# Designing a minibinder against a bacterial YceI-like protein

A tryptophan, set beside a proline in a loop, is the most distinctive residue of this binding site. Nearby lie β-strands carrying glycines, alanines and glutamates. The target is a bacterial lipid/polyisoprenoid-binding YceI-like domain-containing protein, and the binder is a helical miniprotein of 64 residues.

Target sequence: MKKMLLILLVISGLQATAGEYVIDGAHSHVMFKIKHMTISSVMGRFEKFKGSFTFDPKHVDQSTGNVTIEVNSVNTDVGDRDKHLKSPEFFDVAKYPEMIFKSTKVVVKAKNYFQLKGNLTLHGVTQAITLDVEYGGTAVDPWGNTRVAFSATGKLNRKDYGLMWNKLLETGGLLVGEEVTINIEVEAILQK

Starting binder: QYRDLTPEEEEAFAQDVLARLTDPAKRAKFEAYVARARREDDKQSWRFTYRLYKRNPAAFLRGS

In silico complex, binder last:
């Protein structure tokens, strides 16, 4: 009885601890990709962000979360492009320094897979967005922190947020695509 | 896609970290972690901790 119970507890102990988690920005990534000149993609990231969420693996649909991203932290590895992205012609970071996501609903799709729905405020405009999330697991790190990992993907149209800058190419296409692919990797630490 | 580390990879990872940790208190914590992870054959813990290290070695070594 006791040995069988301990074995069952060890096996079932692979589930995350329910509670409040704070995003570990040092081990998390907020990345995006957009078409360039119709033939290739530009990849970038936001390097500074913070957030927290509640997560219970037994009631994933009850999870909630908020993330704030410093838009000035955009990095596409090209200095002149980053300067332009921060300018009034695009993000206008002087006026809109933050991008804010607030969750509204979680829809469980399968084991370890769910949709995270929420409102994204970007460039002063709020739109509903859906992220496809995979739960990556939980562990205790060598420093005693209980961690959870998630990866997420999504898409948005930048014109829905008033980000209208573009140029026509002589070939008839646009210099920069309108659809933005979002790729997110999150590690978060259980509080207390 | 993350797979489990082999015992050889676990040992190599542990030695790489120990070679770089200079703070005795952090070394002791990491050695205690290694002992527990080996004793329990905790493949998930090895996999997550290795990913934590590889993604940002400097932050890992600082303990955050």

Each step makes one or more substitutions in the best design so far. All structures and outcomes are computed predictions, and real binding may differ.

## Step 1: R51N

Problem: Is R51N predicted to let the binder engage the target more strongly?

Solution: No, about as strongly. The arginine, in helix 3, only grazes target E187, and asparagine makes no steady contact. Binder R55 also stops packing against target E185. Position 51 seems to contribute little in this design, and arginine stays.

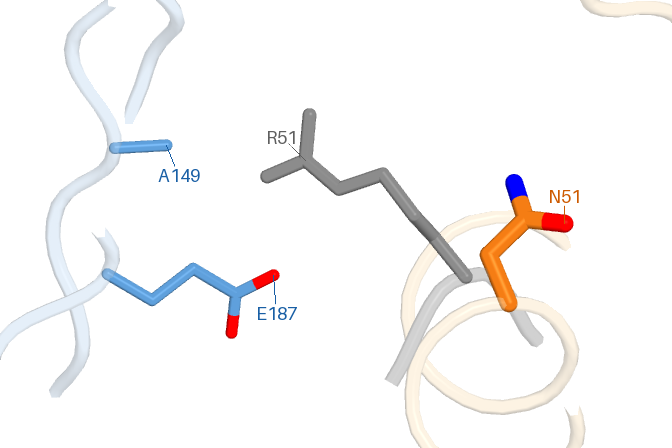
R51N beside target A149 and E187, with the old side chain in gray, the new one in orange and target residues in blue. Only one of the repeated predictions is pictured each time, with dashes for its possible hydrogen bonds; the text counts only contacts that most of the models share.

## Step 2: F30Y

Problem: Does F30Y improve predicted binding?

Solution: No, it is neither better nor worse. Either ring, projecting from helix 2, rests against target P142 and W143, so the added hydroxyl appears tolerated. Binder Y33 gains a hydrogen bond to the backbone of target V140, without net benefit. Phenylalanine stays.

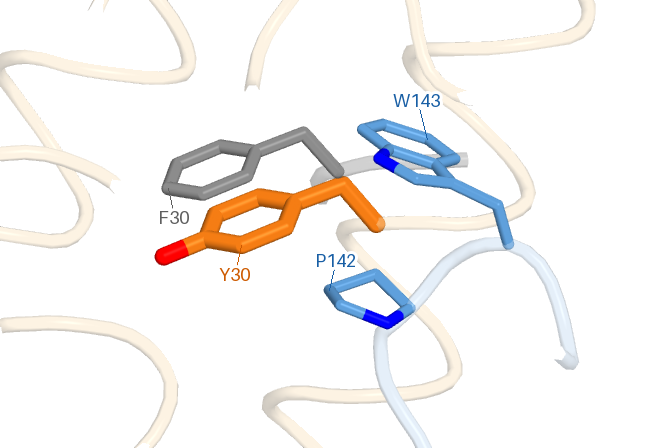
F30Y with target P142 and W143.

## Step 3: A59L

Problem: What is the expected affinity change for A59L?

Solution: A decrease. The alanine, in helix 4, lies just within reach of target A26 and H27. The leucine variant cannot be placed reliably on the target, so crowding by the larger side chain is only a possible explanation. Alanine stays.

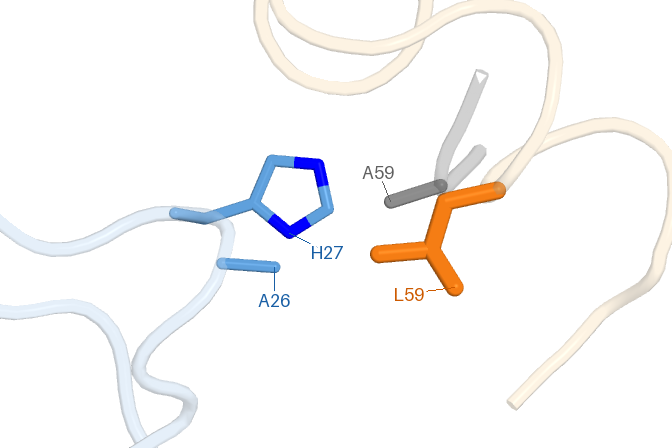
A59L near target A26 and H27.

## Step 4: L21R, Y33F and L52M

Problem: Are L21R, Y33F and L52M together predicted to make the binder hold more strongly?

Solution: No, far less strongly. Beforehand, binder loop residue L21 touches target W143, Y33 in helix 2 meets target P142, and L52 in helix 3 lies against target H27 and R147. Afterward, no dependable binding arrangement emerges. The loss cannot be assigned to any one substitution, and all three are dropped.

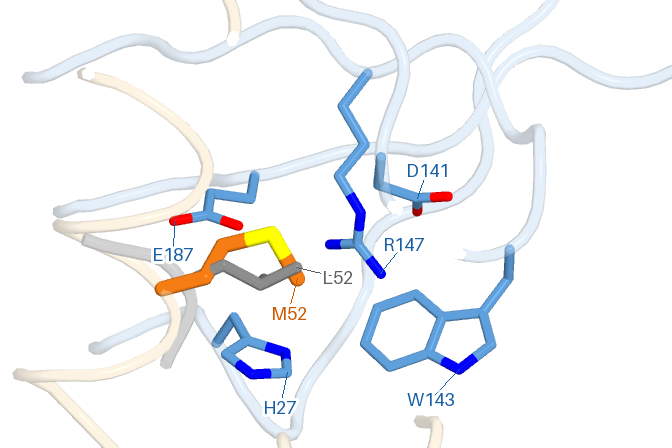
L52M among target H27, D141, W143, R147 and E187.

## Step 5: F48I

Problem: Does F48I represent an improvement in modelled binding?

Solution: Yes, an improvement. In helix 3, phenylalanine covers target T138, A139 and A149, whereas isoleucine covers G137, T138 and A139. Binder Y2 now packs against target E134 and G136 and hydrogen-bonds to the S151 backbone. The more compact side chain may let the binder's N-terminus settle onto the strands. F48I is carried forward.

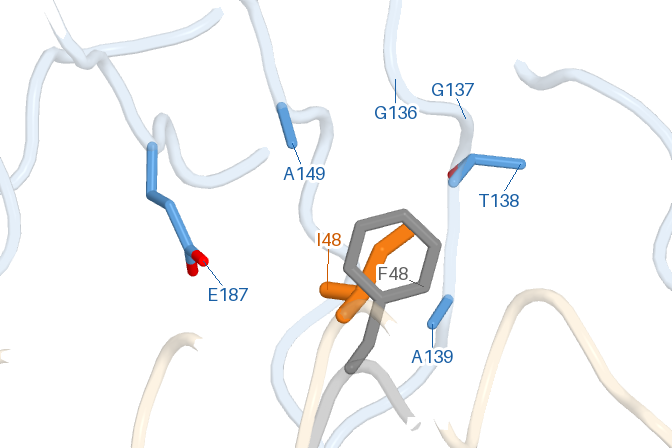
F48I with target G137, T138, A139 and A149.

## Step 6: L52W

Problem: How is affinity expected to change with L52W?

Solution: It decreases. The leucine in helix 3 sits against target H27, R147 and E187. Tryptophan keeps H27 and R147, hydrogen-bonds to H27 and reaches D141 and W143, but leaves E187. These contacts do not clearly explain the decline, though the bulky ring may fit less comfortably. Leucine stays.

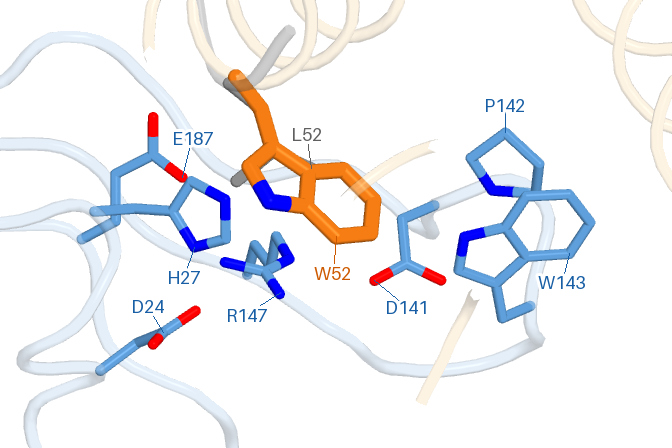
L52W among target H27, D141, W143, R147 and E187.

## Step 7: F60E

Problem: Will F60E let the binder engage more strongly in the prediction?

Solution: No, far less strongly. The phenylalanine in helix 4 lies against target P142 and W143, and its backbone hydrogen-bonds to W143. With glutamate, the binder's placement becomes uncertain. A charged carboxylate is probably a poor partner for these largely nonpolar rings. Phenylalanine stays.

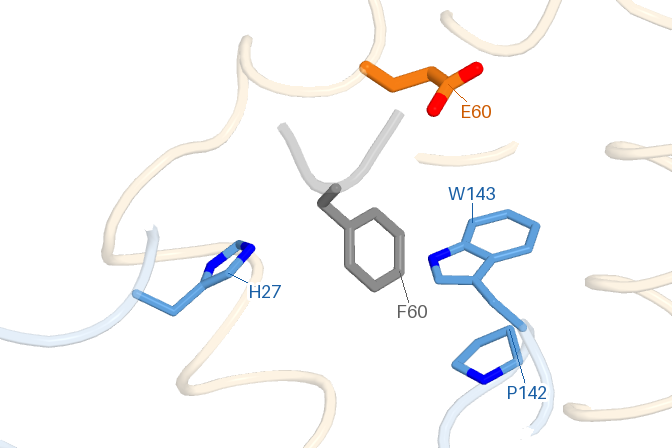
F60E laid onto the earlier design's pose, with target H27, P142 and W143.

## Step 8: Y2F

Problem: Is Y2F an improvement in predicted binding?

Solution: Yes, a large one. Tyrosine, in the N-terminal loop, touches target E134, G136 and S151 and hydrogen-bonds to the backbones of F150 and S151. Phenylalanine gives up those bonds but extends its packing to target Y135, A149 and F150.

Binder R51 now hydrogen-bonds to the backbones of target F150 and V186 and forms a salt bridge with target E187, which binder R55 relinquishes. Removing the hydroxyl plausibly lets the ring seat more fully and frees backbone for the arginine. Y2F is carried forward.

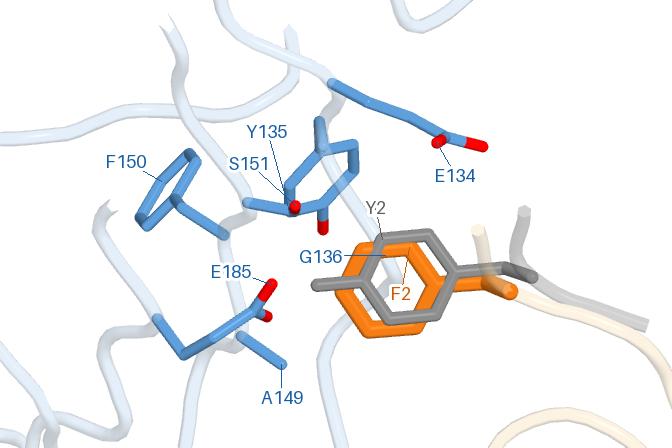
Y2F with target E134, Y135, G136, A149, F150 and S151.

## Step 9: I48M

Problem: What affinity change is expected for I48M?

Solution: A large decrease. Methionine keeps isoleucine's contacts with target G137, T138 and A139 and stretches to R147 and V148. However, binder F2 loses target Y135, A149 and F150. The longer side chain may shift the binder and partly unseat that ring. Isoleucine stays.

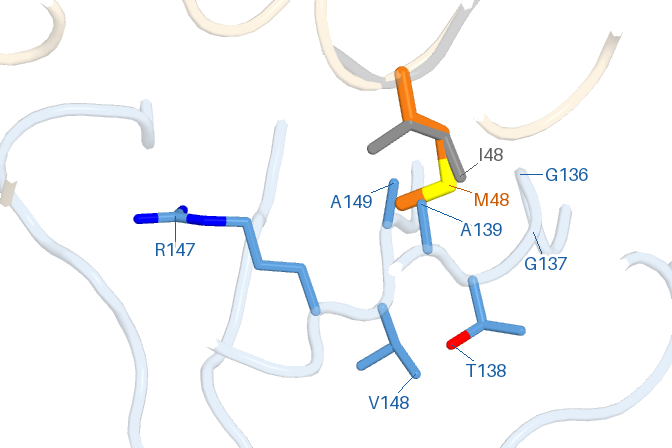
I48M with the old binder laid onto the new pose, beside target G137, T138, A139, R147 and V148.

## Step 10: F30K

Problem: Is the binder predicted to engage more strongly with F30K?

Solution: No, far less strongly. Lysine still touches target P142, as phenylalanine does. Elsewhere in helix 2, binder K26 loses target W143, and binder R36 loses its hydrogen bond to the backbone of target V140, although binder Y33 gains one there. Since tyrosine is tolerated in step 2, position 30 seems to need a ring against this loop. Phenylalanine stays.

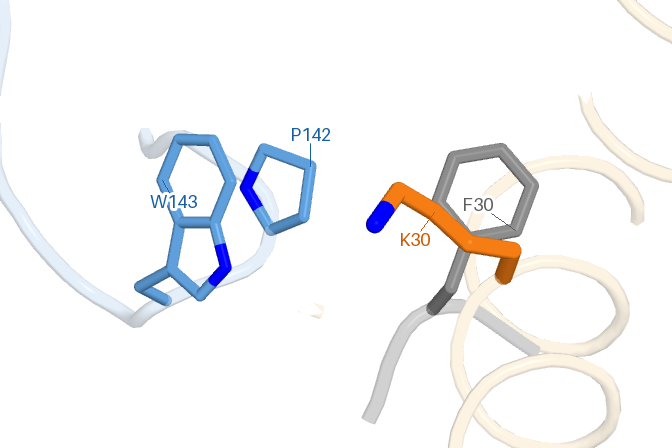
F30K beside target P142 and W143.

## Step 11: I48F

Problem: Does I48F improve computed binding?

Solution: No, it is a large regression. Restoring the original phenylalanine trades target G137 for R147, while binder F2 loses target E134, Y135 and G136. As with methionine, a longer side chain here coincides with poorer packing at binder position 2, suggesting that the two positions are coupled. Isoleucine stays.

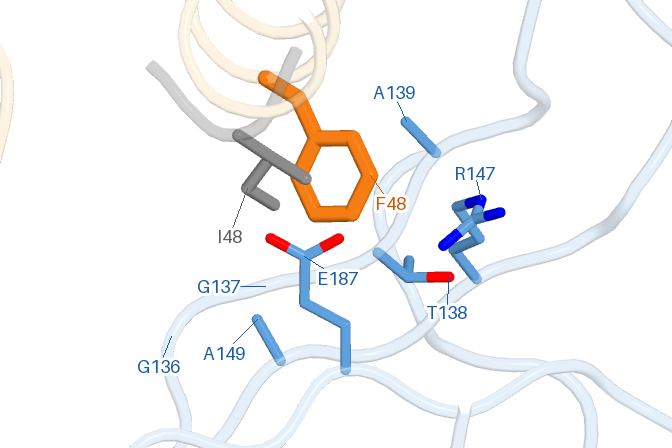
I48F with target G137, T138, A139 and R147.

## Step 12: R55M

Problem: What is the expected affinity change for R55M?

Solution: An increase. The arginine in helix 3 lies against target H27, H29 and E185 and forms a salt bridge with E185. Methionine cannot make that bridge, yet keeps the packing and adds target S28. An uncharged, flexible chain may suit this histidine-lined patch because it costs less to withdraw from water. R55M is carried forward.

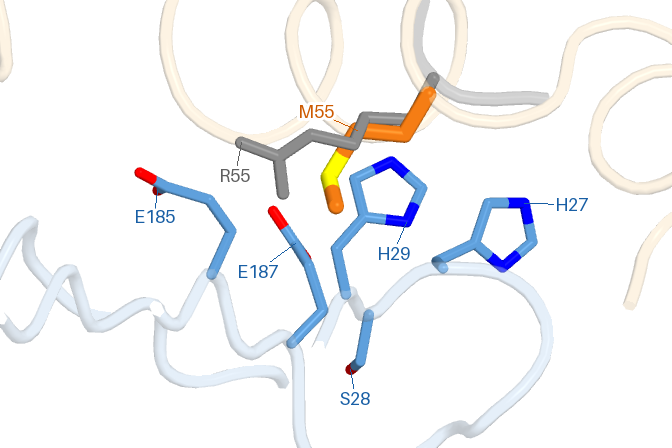
R55M beside target H27, S28, H29 and E185.

## Step 13: S64Q

Problem: Will S64Q let the modelled binder engage more strongly?

Solution: No, about as strongly. At the binder's C-terminus, serine and glutamine alike only brush target H27, W143 and R147. The position is probably too peripheral for this exchange to matter. Serine stays.

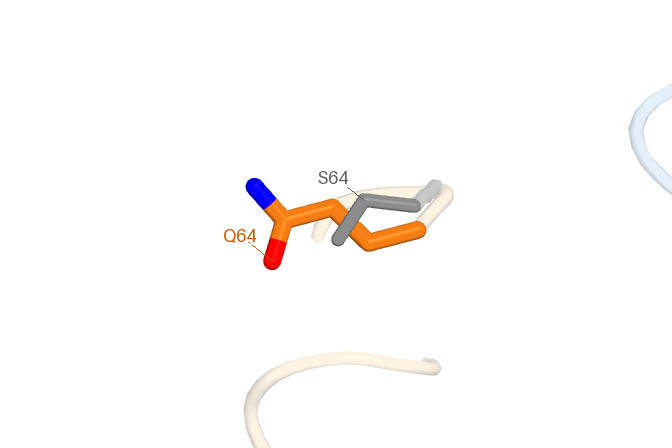
S64Q, with no target residue close enough to be drawn.

## Step 14: F2R, Y33V and F60D

Problem: Do F2R, Y33V and F60D together improve predicted binding?

Solution: No, they bring a large regression. They remove the binder's rings from the target strands around G136 and F150 (position 2), from target P142 (position 33), and from target P142 and W143 (position 60). No trustworthy complex results. Step 7 suggests that an acid at position 60 could be enough, but the effects are not separated here. All three are dropped.

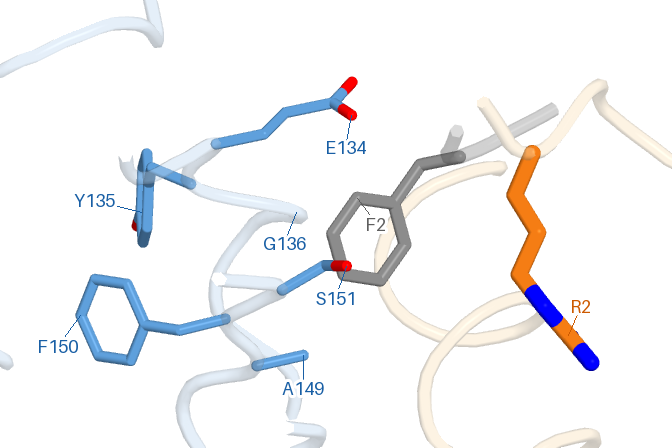
F2R laid onto the earlier design's pose, with target E134, Y135, G136, A149, F150 and S151.

## Step 15: K26L, Y33W and R51H

Problem: What affinity change is expected from K26L, Y33W and R51H together?

Solution: An increase. In helix 2, leucine takes over lysine's contact with target W143, while tryptophan keeps tyrosine's contact with target P142 and adds a hydrogen bond to the V140 backbone. In helix 3, histidine replaces arginine's salt bridges to target E185 and E187 with hydrogen bonds, gives up its bonds to the target backbone, and packs against A149 and E187.

Among other shifts, binder F30 regains target W143 and binder R36 loses its bond to target V140. No single substitution can take the credit, and all three are carried forward.

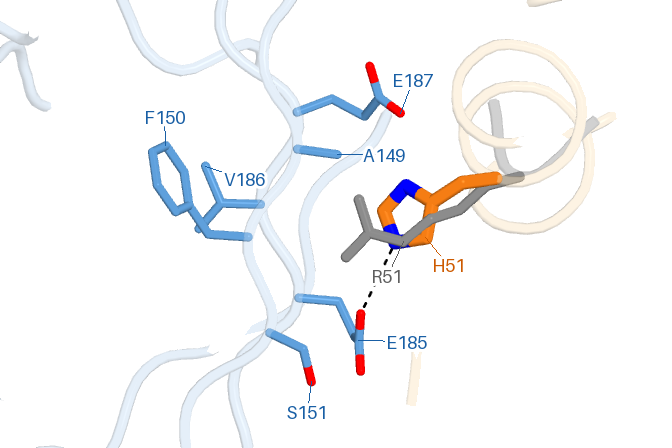
R51H with target A149, F150, E185, V186 and E187.

## Step 16: W33M

Problem: Is W33M predicted to make the binder hold more strongly?

Solution: No, less strongly. Methionine still meets target P142 but lacks the indole NH, and the hydrogen bond to the V140 backbone disappears. Binder F30 also loses target W143, and binder H51 loses target A149. A rigid ring with a hydrogen-bond donor may help position helix 2. Tryptophan stays.

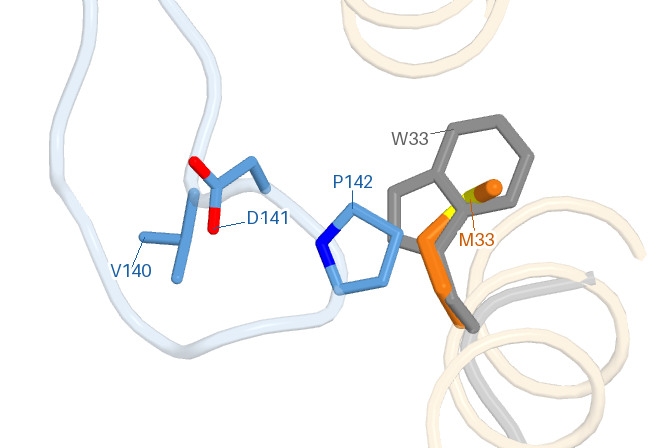
W33M beside target V140, D141 and P142.

## Step 17: M55K

Problem: Does M55K represent an improvement in predicted binding?

Solution: No, a regression. Lysine keeps the packing against target H27, H29 and E185 and restores a salt bridge to E185, but its backbone no longer bonds to H29. Binder H51 loses both its hydrogen bond to target E185 and its contact with A149. Methionine outperforms arginine and lysine alike, suggesting that a positive charge here costs more than its salt bridge returns. Methionine stays.

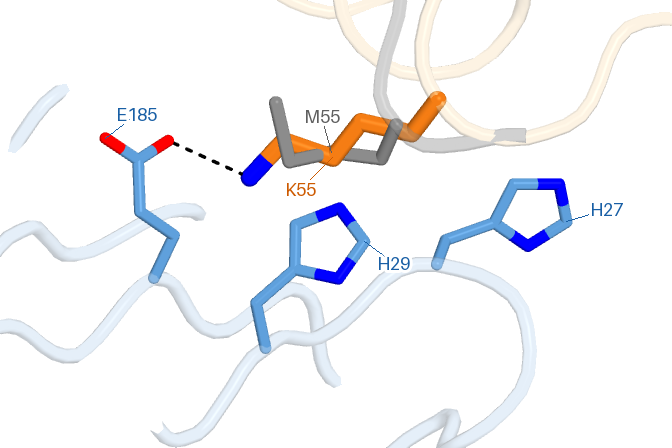
M55K beside target H27, H29 and E185.

## The best design

The best design overall comes from step 15 and carries Y2F, K26L, Y33W, F48I, R51H and R55M. Its predicted binding is far better than the starting binder's, and its interface is modelled with confidence.

Final binder: QFRDLTPEEEEAFAQDVLARLTDPALRAKFEAWVARARREDDKQSWRITYHLYKMNPAAFLRGS

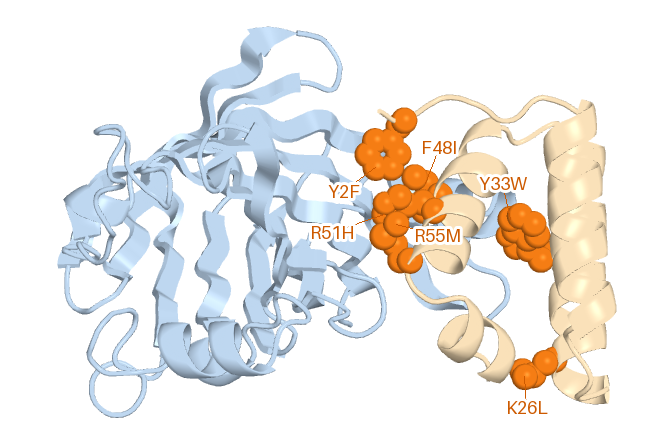
The whole final complex, with the target in pale blue, the binder in pale orange and side chains that differ from the start as orange spheres.

## What this target wants from a binder

On the target strands around G136 and A149, the predictions favor phenylalanine over tyrosine at binder position 2, paired with a compact, branched isoleucine at 48. Methionine or phenylalanine at 48 appears to disturb that pairing.

Around target P142 and W143, they favor aromatic rings: phenylalanine at binder position 60, phenylalanine or tyrosine at 30, and a hydrogen-bonding tryptophan at 33. Leucine at 26 fits here too, though it is tested only in combination.

Near target H27, E185 and E187, they favor leucine at binder position 52 and uncharged methionine at 55. Histidine at 51, also tested only in combination, supplies hydrogen bonds to the glutamates.

The predictions argue against replacing the rings at binder positions 30 and 60 with charges, adding bulk at 52 or 59, and placing a positive charge at 55. A new contact or salt bridge must be weighed against what the rest of the interface gives up.